User: The target is an SH2 domain-containing protein from Strongyloidea, possibly just one domain of it.

Target sequence: MVNHYASAVTVQVSASKTPPHRRVSLLERIVRSHPIWYLQHLGRPAATHLLKQMEPGNFIVRSSSKPGCMAISVRLPNEHEALTDHYIVQYGARGNVIRLESSPYSFSSLPLLIEHYCLHPEELQICLCLPYAVLACQTTKELQSLALLGQGKCVVEV

Starting minibinder: MTEEEKSLIAFLSVLMLEKNIEERKSFVRSLKKDLSPDFFKKVIEVWKENGLLKGIEGVENEQ

Here is the predicted structure of the unmutated complex.
């Protein structure tokens, strides 16, 4: 991989048309958007169906048929034969050692795992990428409002 | 609503926010076909309360 940082850095940094009024870190965005990407009751077919509506690199963390595991489903670039790719997420006995199956990289939390793979593709075919609506938020308040849309009574300017 | 329903509505709302007006109309029509009537109603209620149907009012009653 000759240009392994270009896609992640370019999407997050070069997409800004105006300077953020207040910078929100990638990790904070991942944590605050948890209800959006964490759909643990979805199976693989449902996640694949939903990812048809999303951009390359967008992802869903969902249930896995393997005991003690979850999965990450990722939307692949349009030139790929398959629409999505799927990775098993393994949890250690205490839930504080988290890794993709067979990966040399382990993390202390799911958000840290996701952050790493947003910045470094490693064994993935594409870096993970949060939805643009999440990336466009300028403040913590906006992120909270977006994540709470499913609970009703949340006002969001479109 | 269940926690699963809340998360799915949040997910669908993110998709909705990323669409232009014509795409939003198409999306609402698609969801009406694909989702159970009860869940579709919940999605529409949340979207009305949050202004996400602005500019496409009535599309939820088509087809």
């Amino acid at each position: 991989m000759v240009n392994h940082y270009a896609s992640a850095v370019t999407v997050q940094v070069s997409a800004s048309k105006t300077p953020p009024h207040r910078r929100v870190s990638l990790l904070e965005r991942i944590v605050r958007s948890h209800p959006i990407w964490y759909l643990q009751h979805l199976g693989r077919p449902a996640a694949t169906h939903l990812l048809k509506q999303m951009e390359p690199g967008n992802f869903i963390v969902r249930s896995s048929s393997k005991p003690g595991c979850m999965a990450i489903s990722v939307r692949l670039p349009n030139e790929h034969e398959a629409l999505t790719d799927h990775y098993i997420v393994q949890y250690g006995a205490r839930g504080n050692v988290i890794r993709l199956e067979s990966s040399p990289y382990s993390f202390s939390s799911l958000p840290l795992l996701i952050e790493h793979y947003c910045l470094h593709p490693e064994e993935l075919q594409i870096c993970l990428c949060l939805p643009y609506a999440v990336l466009a938020c300028q403040t913590t308040k906006e992120l909270q409002s977006l994540a709470l849309l499913g609970q009703g009574k949340c006002v969001v300017e479109v | 609503m269940t926690e699963e329903e809340k998360s799915l509505i949040a997910f669908l709302s993110v998709l909705m926010l990323e669409k232009n007006i014509e795409e939003r109309k198409s999306f609402v029509r698609s969801l009406k076909k694909d989702l159970s009537p009860d869940f579709f109603k919940k999605v529409i209620e949340v979207w009305k309360e949050n202004g996400l149907l602005k500019g496409i009012e009535g599309v939820e009653n088509e087809q």

Expert: All structures and effects on binding here are computed predictions, not measurements.

User: What does I21K do in the binder's second helix, where I21 has no steady contact with the target?

Expert: The variant is expected to bind about as well as the starting design, which remains the reference. K21 also stays clear of the target, which probably explains why the added charge is tolerated.

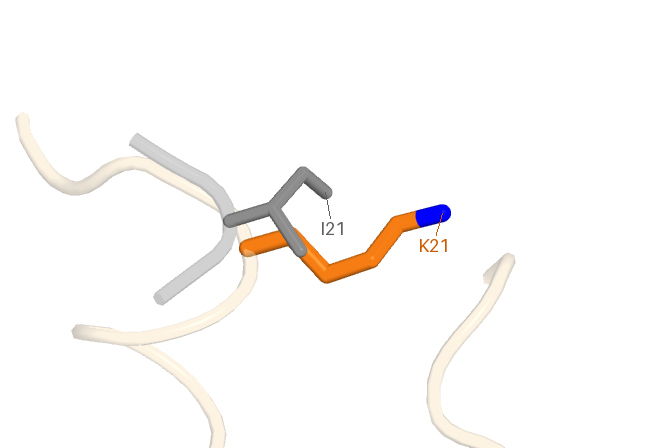
Replacement I21K, with the old side chain gray and the new one orange; target residues, blue in the close-ups, are too distant to appear here. Each close-up shows one of several predicted models, with close polar atoms joined by dashes; the text counts only contacts that most of the models share.

User: The binder's E4, in the first helix, hydrogen-bonds to target H41 and packs against it. What about E4L?

Expert: This is expected to be a weaker binder, and it is dropped. The complex cannot be modelled reliably, so the cause is uncertain. Leucine gives up the hydrogen bond, and its shorter, branched shape may offer little in return.

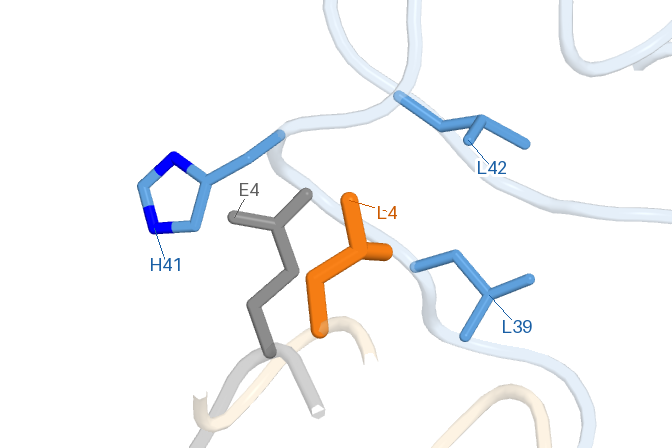
Replacement E4L near target L39, H41 and L42.

User: K54E reverses a charge in a binder loop with no lasting target contact. Does it matter?

Expert: Predicted binding is essentially unchanged, and the reference stays. E54 finds no steady partner either, so neither charge seems important here.

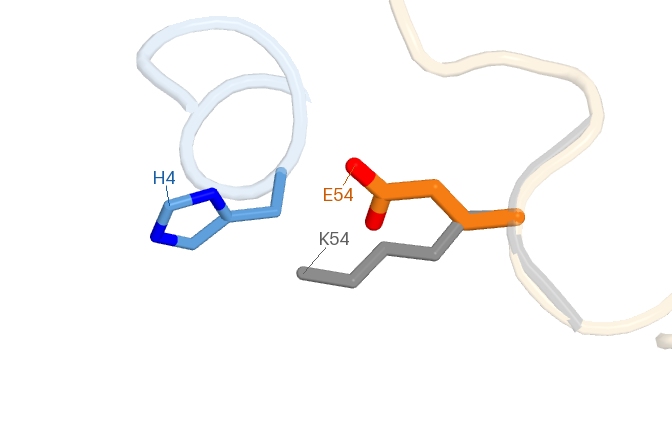
Replacement K54E near target H4, with the old binder laid onto the new pose.

User: And R24F? The binder's R24, in the second helix, has no regular contact with the target.

Expert: A weaker binder is expected, so R24 stays. No dependable pose emerges, and the contacts don't explain the result. Trading a charged side chain for an oily ring might disturb the binder's own fold.

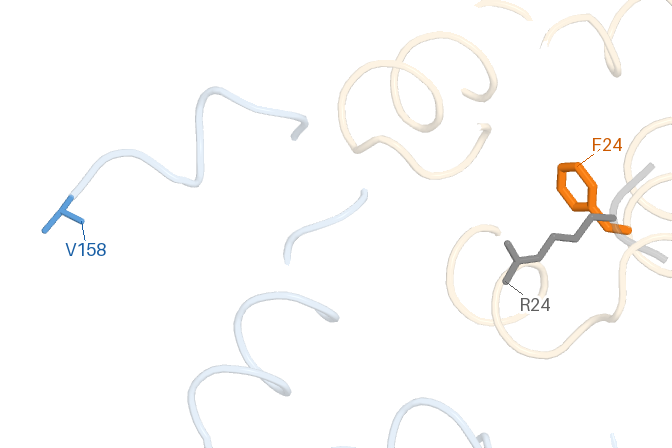
Replacement R24F near target V158.

User: W47, in the binder's third helix, also lacks a steady target contact. How does W47F fare?

Expert: It is expected to be a much stronger binder and becomes the reference. F47 makes no steady target contact itself, but binder E49 now packs against target G152, and binder N50 gains a hydrogen bond to the backbone of target L149. Binder V14 loses touch with target L146. The smaller ring may let the third helix settle more favorably against the target.

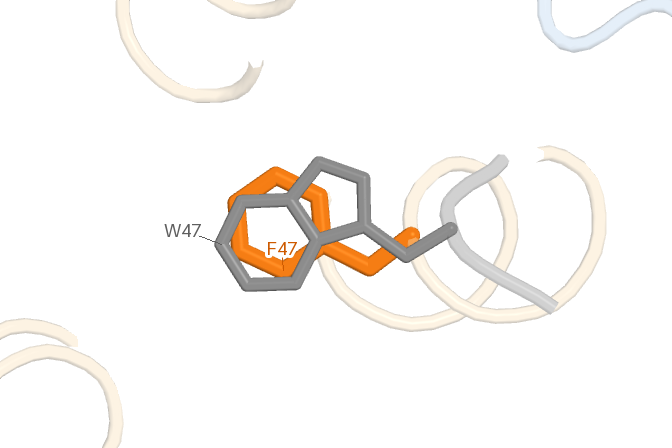
Replacement W47F, with no target residue close enough to draw.

User: The binder's A10, in the first helix, rests against target L149. What happens with A10I?

Expert: The variant is expected to be a far weaker binder and is discarded. I10 meets target A147 and G150 instead. There is probably little room here, and a bulky, branched side chain may keep the two helices from sitting close.

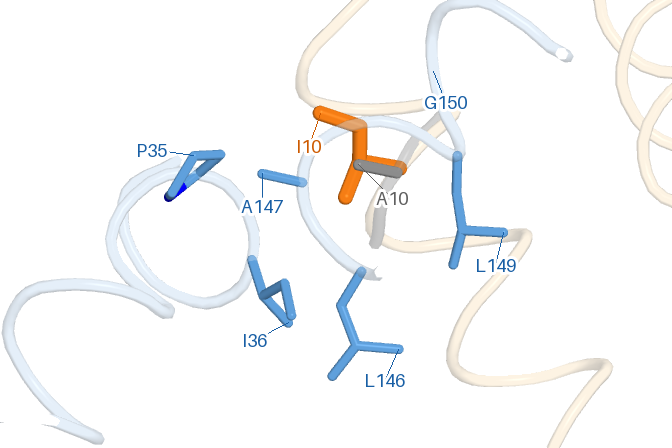
Replacement A10I among target residues including A147, L149 and G150.

User: Next door, binder I9 packs on target G150. How about I9T?

Expert: Expect a much weaker binder, so I9 stays. T9 still reaches G150, but binder E4 loses its hydrogen bond to target H41, and binder E18 no longer packs on target Y132. Glycine leaves its backbone exposed, and isoleucine likely covers that surface better than the smaller, polar threonine.

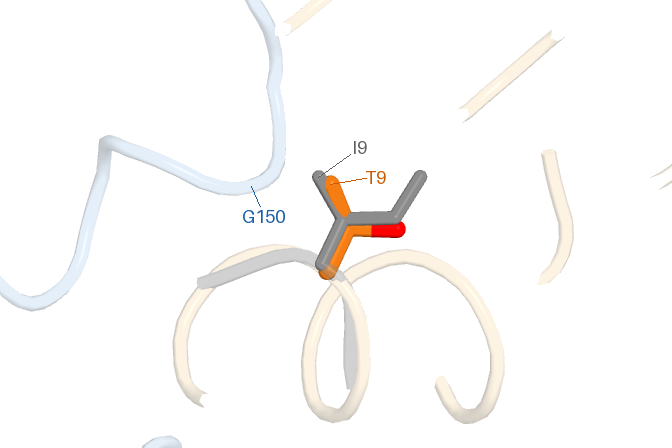
Replacement I9T beside target G150.

User: The binder's E18, in the first helix, packs on target Y132 and A133 and hydrogen-bonds to their backbone. What does E18A do?

Expert: It is expected to make the design a far weaker binder and is not kept. A18 has no steady target contact, and the pose shifts. A carboxylate suits the free backbone NH groups near the start of a helix, so glutamate probably serves as an anchor that alanine cannot provide.

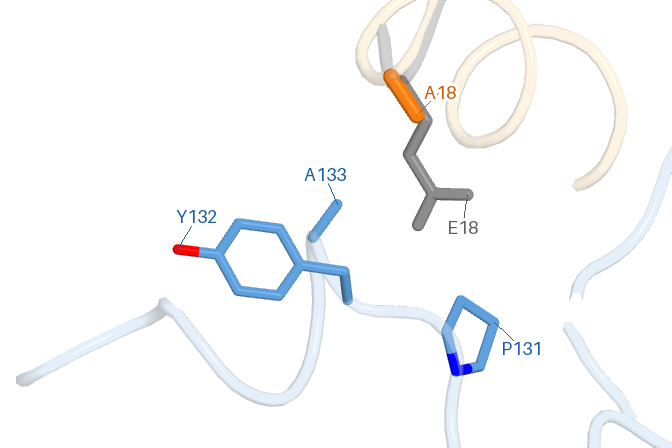
Replacement E18A beside target P131, Y132 and A133.

User: What about L52Q, at a binder loop position with no consistent target contact?

Expert: The prediction is a weaker binder, leaving the reference as it is. Q52 makes no steady contact either, while binder E18 stops packing on target Y132. The effect looks indirect, perhaps because leucine helps hold the binder together.

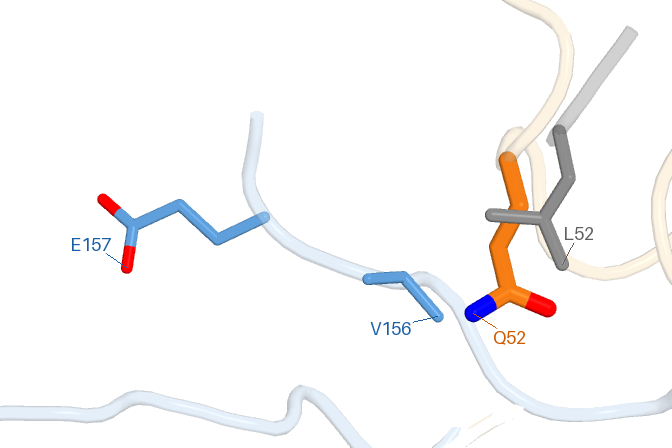
Replacement L52Q near target V156 and E157.

User: In the binder's third helix, N50 packs on target L149 and hydrogen-bonds to its backbone. What comes of N50F?

Expert: A much weaker binder is expected, and N50 is retained. The variant has no trustworthy pose. Phenylalanine cannot replace the amide's hydrogen bond, and its ring may crowd this end of the target helix.

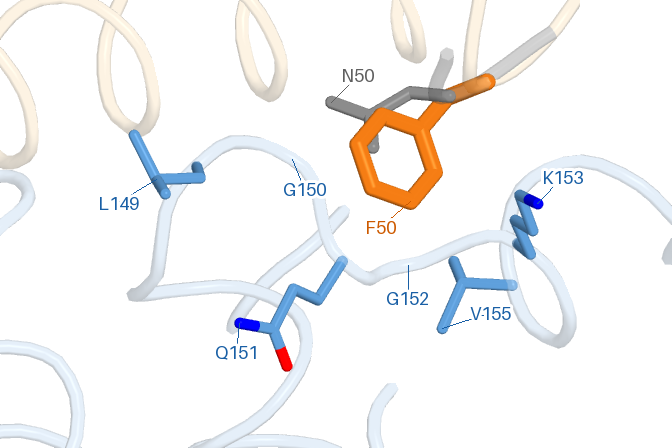
Replacement N50F beside target L149 through K153 and V155.

User: Binder S13 also lies against target L149, from the first helix. And S13P?

Expert: This variant is expected to bind far more weakly and is set aside. Its placement on the target is uncertain. Proline lacks the backbone NH that a helix needs, so it likely distorts the helix carrying most of the interface.

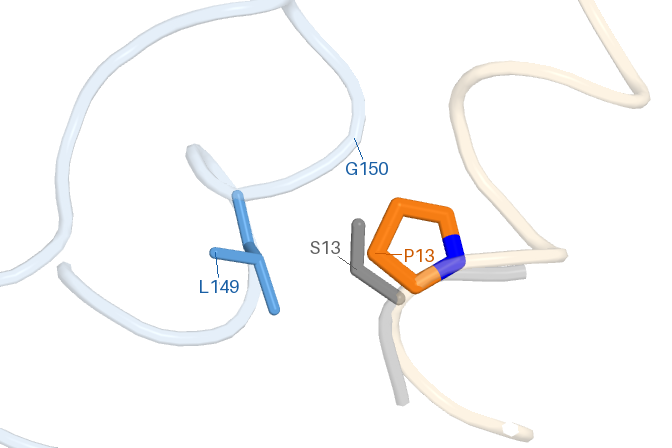
Replacement S13P beside target L149 and G150.

User: The binder's L8, in the same helix, only grazes target L39 and L50. How does L8E turn out?

Expert: It is expected to be a much weaker binder, so L8 remains. No reliable complex is predicted. Even light contact can shelter nonpolar surface, and a charge beside two leucines would probably lose water without gaining a partner.

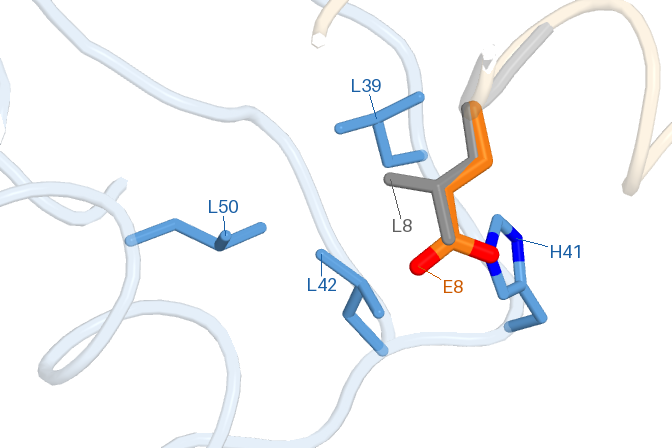
Replacement L8E near target L39, H41, L42 and L50.

User: Binder F11, in the first helix, packs against target I36, L39, L50, M54 and I60. What does F11L do?

Expert: The result is expected to be a far stronger binder, and it becomes the reference, carrying W47F/F11L. L11 keeps target I36, M54 and I60 while giving up L39 and L50. Binder N50 gains packing on target G152 and a hydrogen bond to the backbone of target K153. Leucine may fit this hydrophobic pocket more comfortably than a rigid ring, letting the rest of the binder seat better.

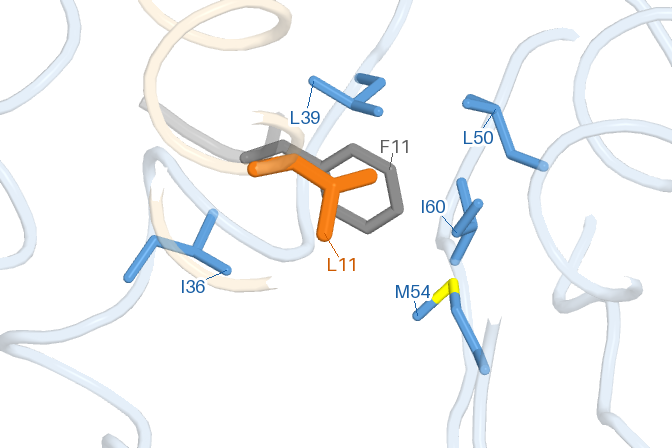
Replacement F11L among target I36, L39, L50, M54 and I60.

User: With binder L11 touching target I36, M54 and I60, what about its isomer, L11I?

Expert: A far weaker binder is expected, and leucine stays. I11 touches target I36 and L39 but misses M54 and I60. Binder E4 loses its hydrogen bond to target H41, and binder S7 loses both packing and a backbone hydrogen bond with target P35. Isoleucine branches closer to the backbone, which probably denies it the reach that leucine and phenylalanine share.

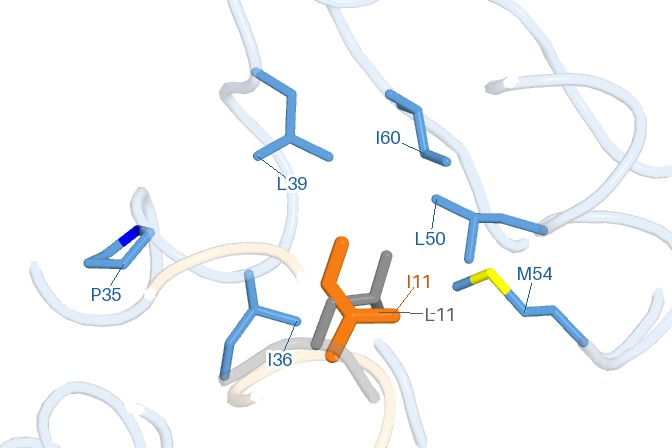
Replacement L11I among target residues including I36, L39, M54 and I60.

User: The binder's L17, in the first helix, just brushes target L146 and L149. What follows from L17D?

Expert: The variant is expected to be a much weaker binder and is not carried forward. D17 only skims target A133. Binder S7 loses its hydrogen bond to target P35, and binder N50 loses its contacts with target G152 and K153. Aspartate likely suits neither the nonpolar surroundings nor the helix itself.

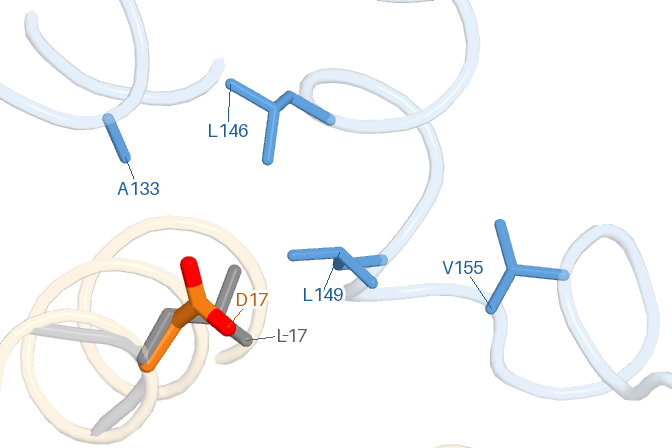
Replacement L17D near target A133, L146, L149 and V155.

User: Back at binder L11, which packs on target I36, M54 and I60, what does L11D do?

Expert: Here the expectation is a far weaker binder, so the reference holds. No convincing pose is found. Aspartate branches like leucine, but burying its charge in a hydrophobic pocket is probably too costly.

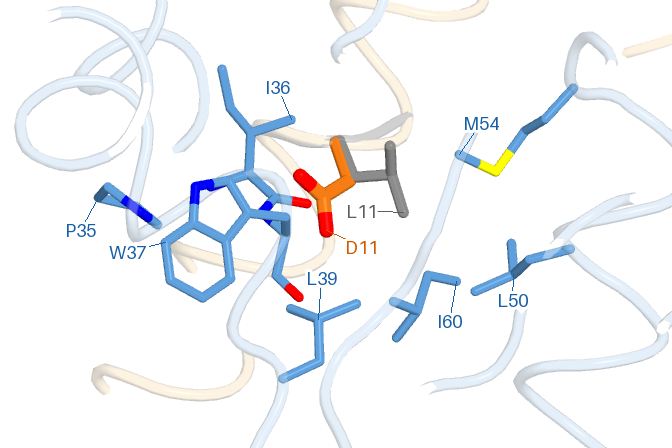
Replacement L11D near target I36, M54 and I60, with the variant laid onto the earlier design's pose.

User: Binder K6, in the first helix, makes only glancing contact with target G150 and Q151. How about K6R?

Expert: It is expected to be a comparable binder, and K6 is kept. R6 packs more fully on both residues, while binder N50 loses its hydrogen bond to target K153. These changes may offset each other, or simply matter little.

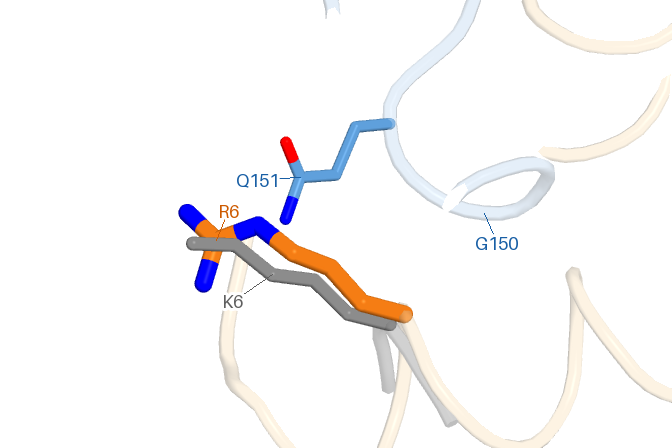
Replacement K6R beside target G150 and Q151.

User: The binder's E4 still packs on target H41 and hydrogen-bonds to it. What does E4M do?

Expert: Expected binding stays about level, so the reference is unchanged. M4 packs against target L39, H41 and L42. The hydrogen bond therefore seems replaceable, perhaps by a long, flexible side chain that spreads over this patch. Leucine fares worse here, though in the starting design, so the comparison is imperfect.

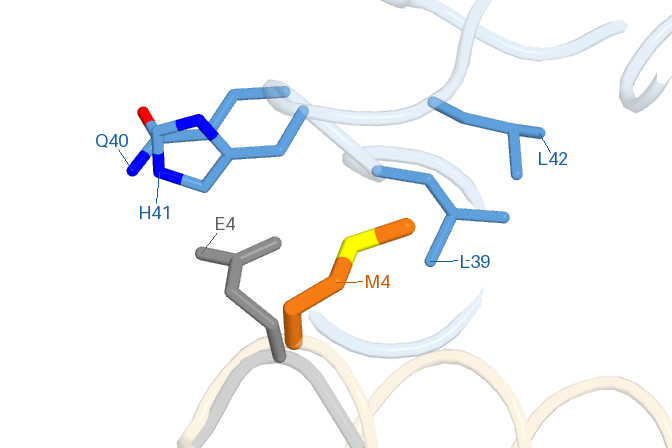
Replacement E4M beside target L39, Q40, H41 and L42.

User: Which design is best overall?

Expert: The W47F/F11L variant, which is expected to be a much stronger binder than the starting design.

Final sequence: MTEEEKSLIALLSVLMLEKNIEERKSFVRSLKKDLSPDFFKKVIEVFKENGLLKGIEGVENEQ

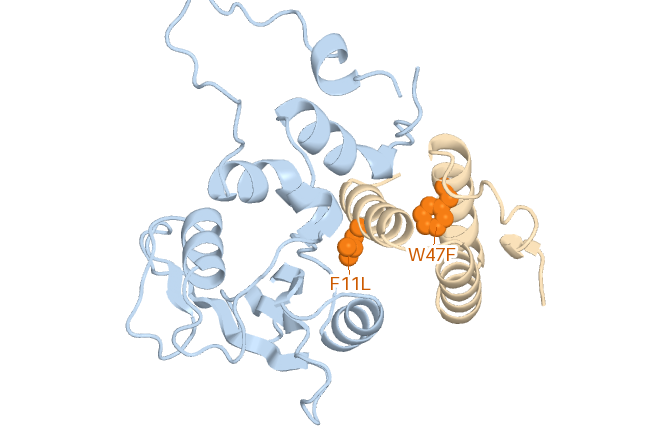
The whole final complex, with the target pale blue, the binder pale orange and the side chains that differ from the start as orange spheres.

User: What does this target want from a binder?

Expert: The predictions favor an unbroken first helix with leucine at binder position 11, reaching target I36, M54 and I60. Phenylalanine is less suitable there, and isoleucine and aspartate do poorly. Nonpolar binder residues L8, I9 and L17 are preferred over the polar alternatives tried, and position 10 favors small alanine against target L149.

Polar anchors to the target's backbone complete the interface: binder E18 at target Y132 and A133, and binder N50 at target L149, K153 and C154. Beside target H41, binder position 4 accepts glutamate or methionine, while position 6 takes lysine or arginine.

Away from the interface, the predictions favor F47, R24 and L52 in the binder, and tolerate the charge changes tried at 21 and 54. They argue against acidic side chains facing the hydrophobic surface, extra bulk at binder positions 10 and 50, and proline within the main binding helix.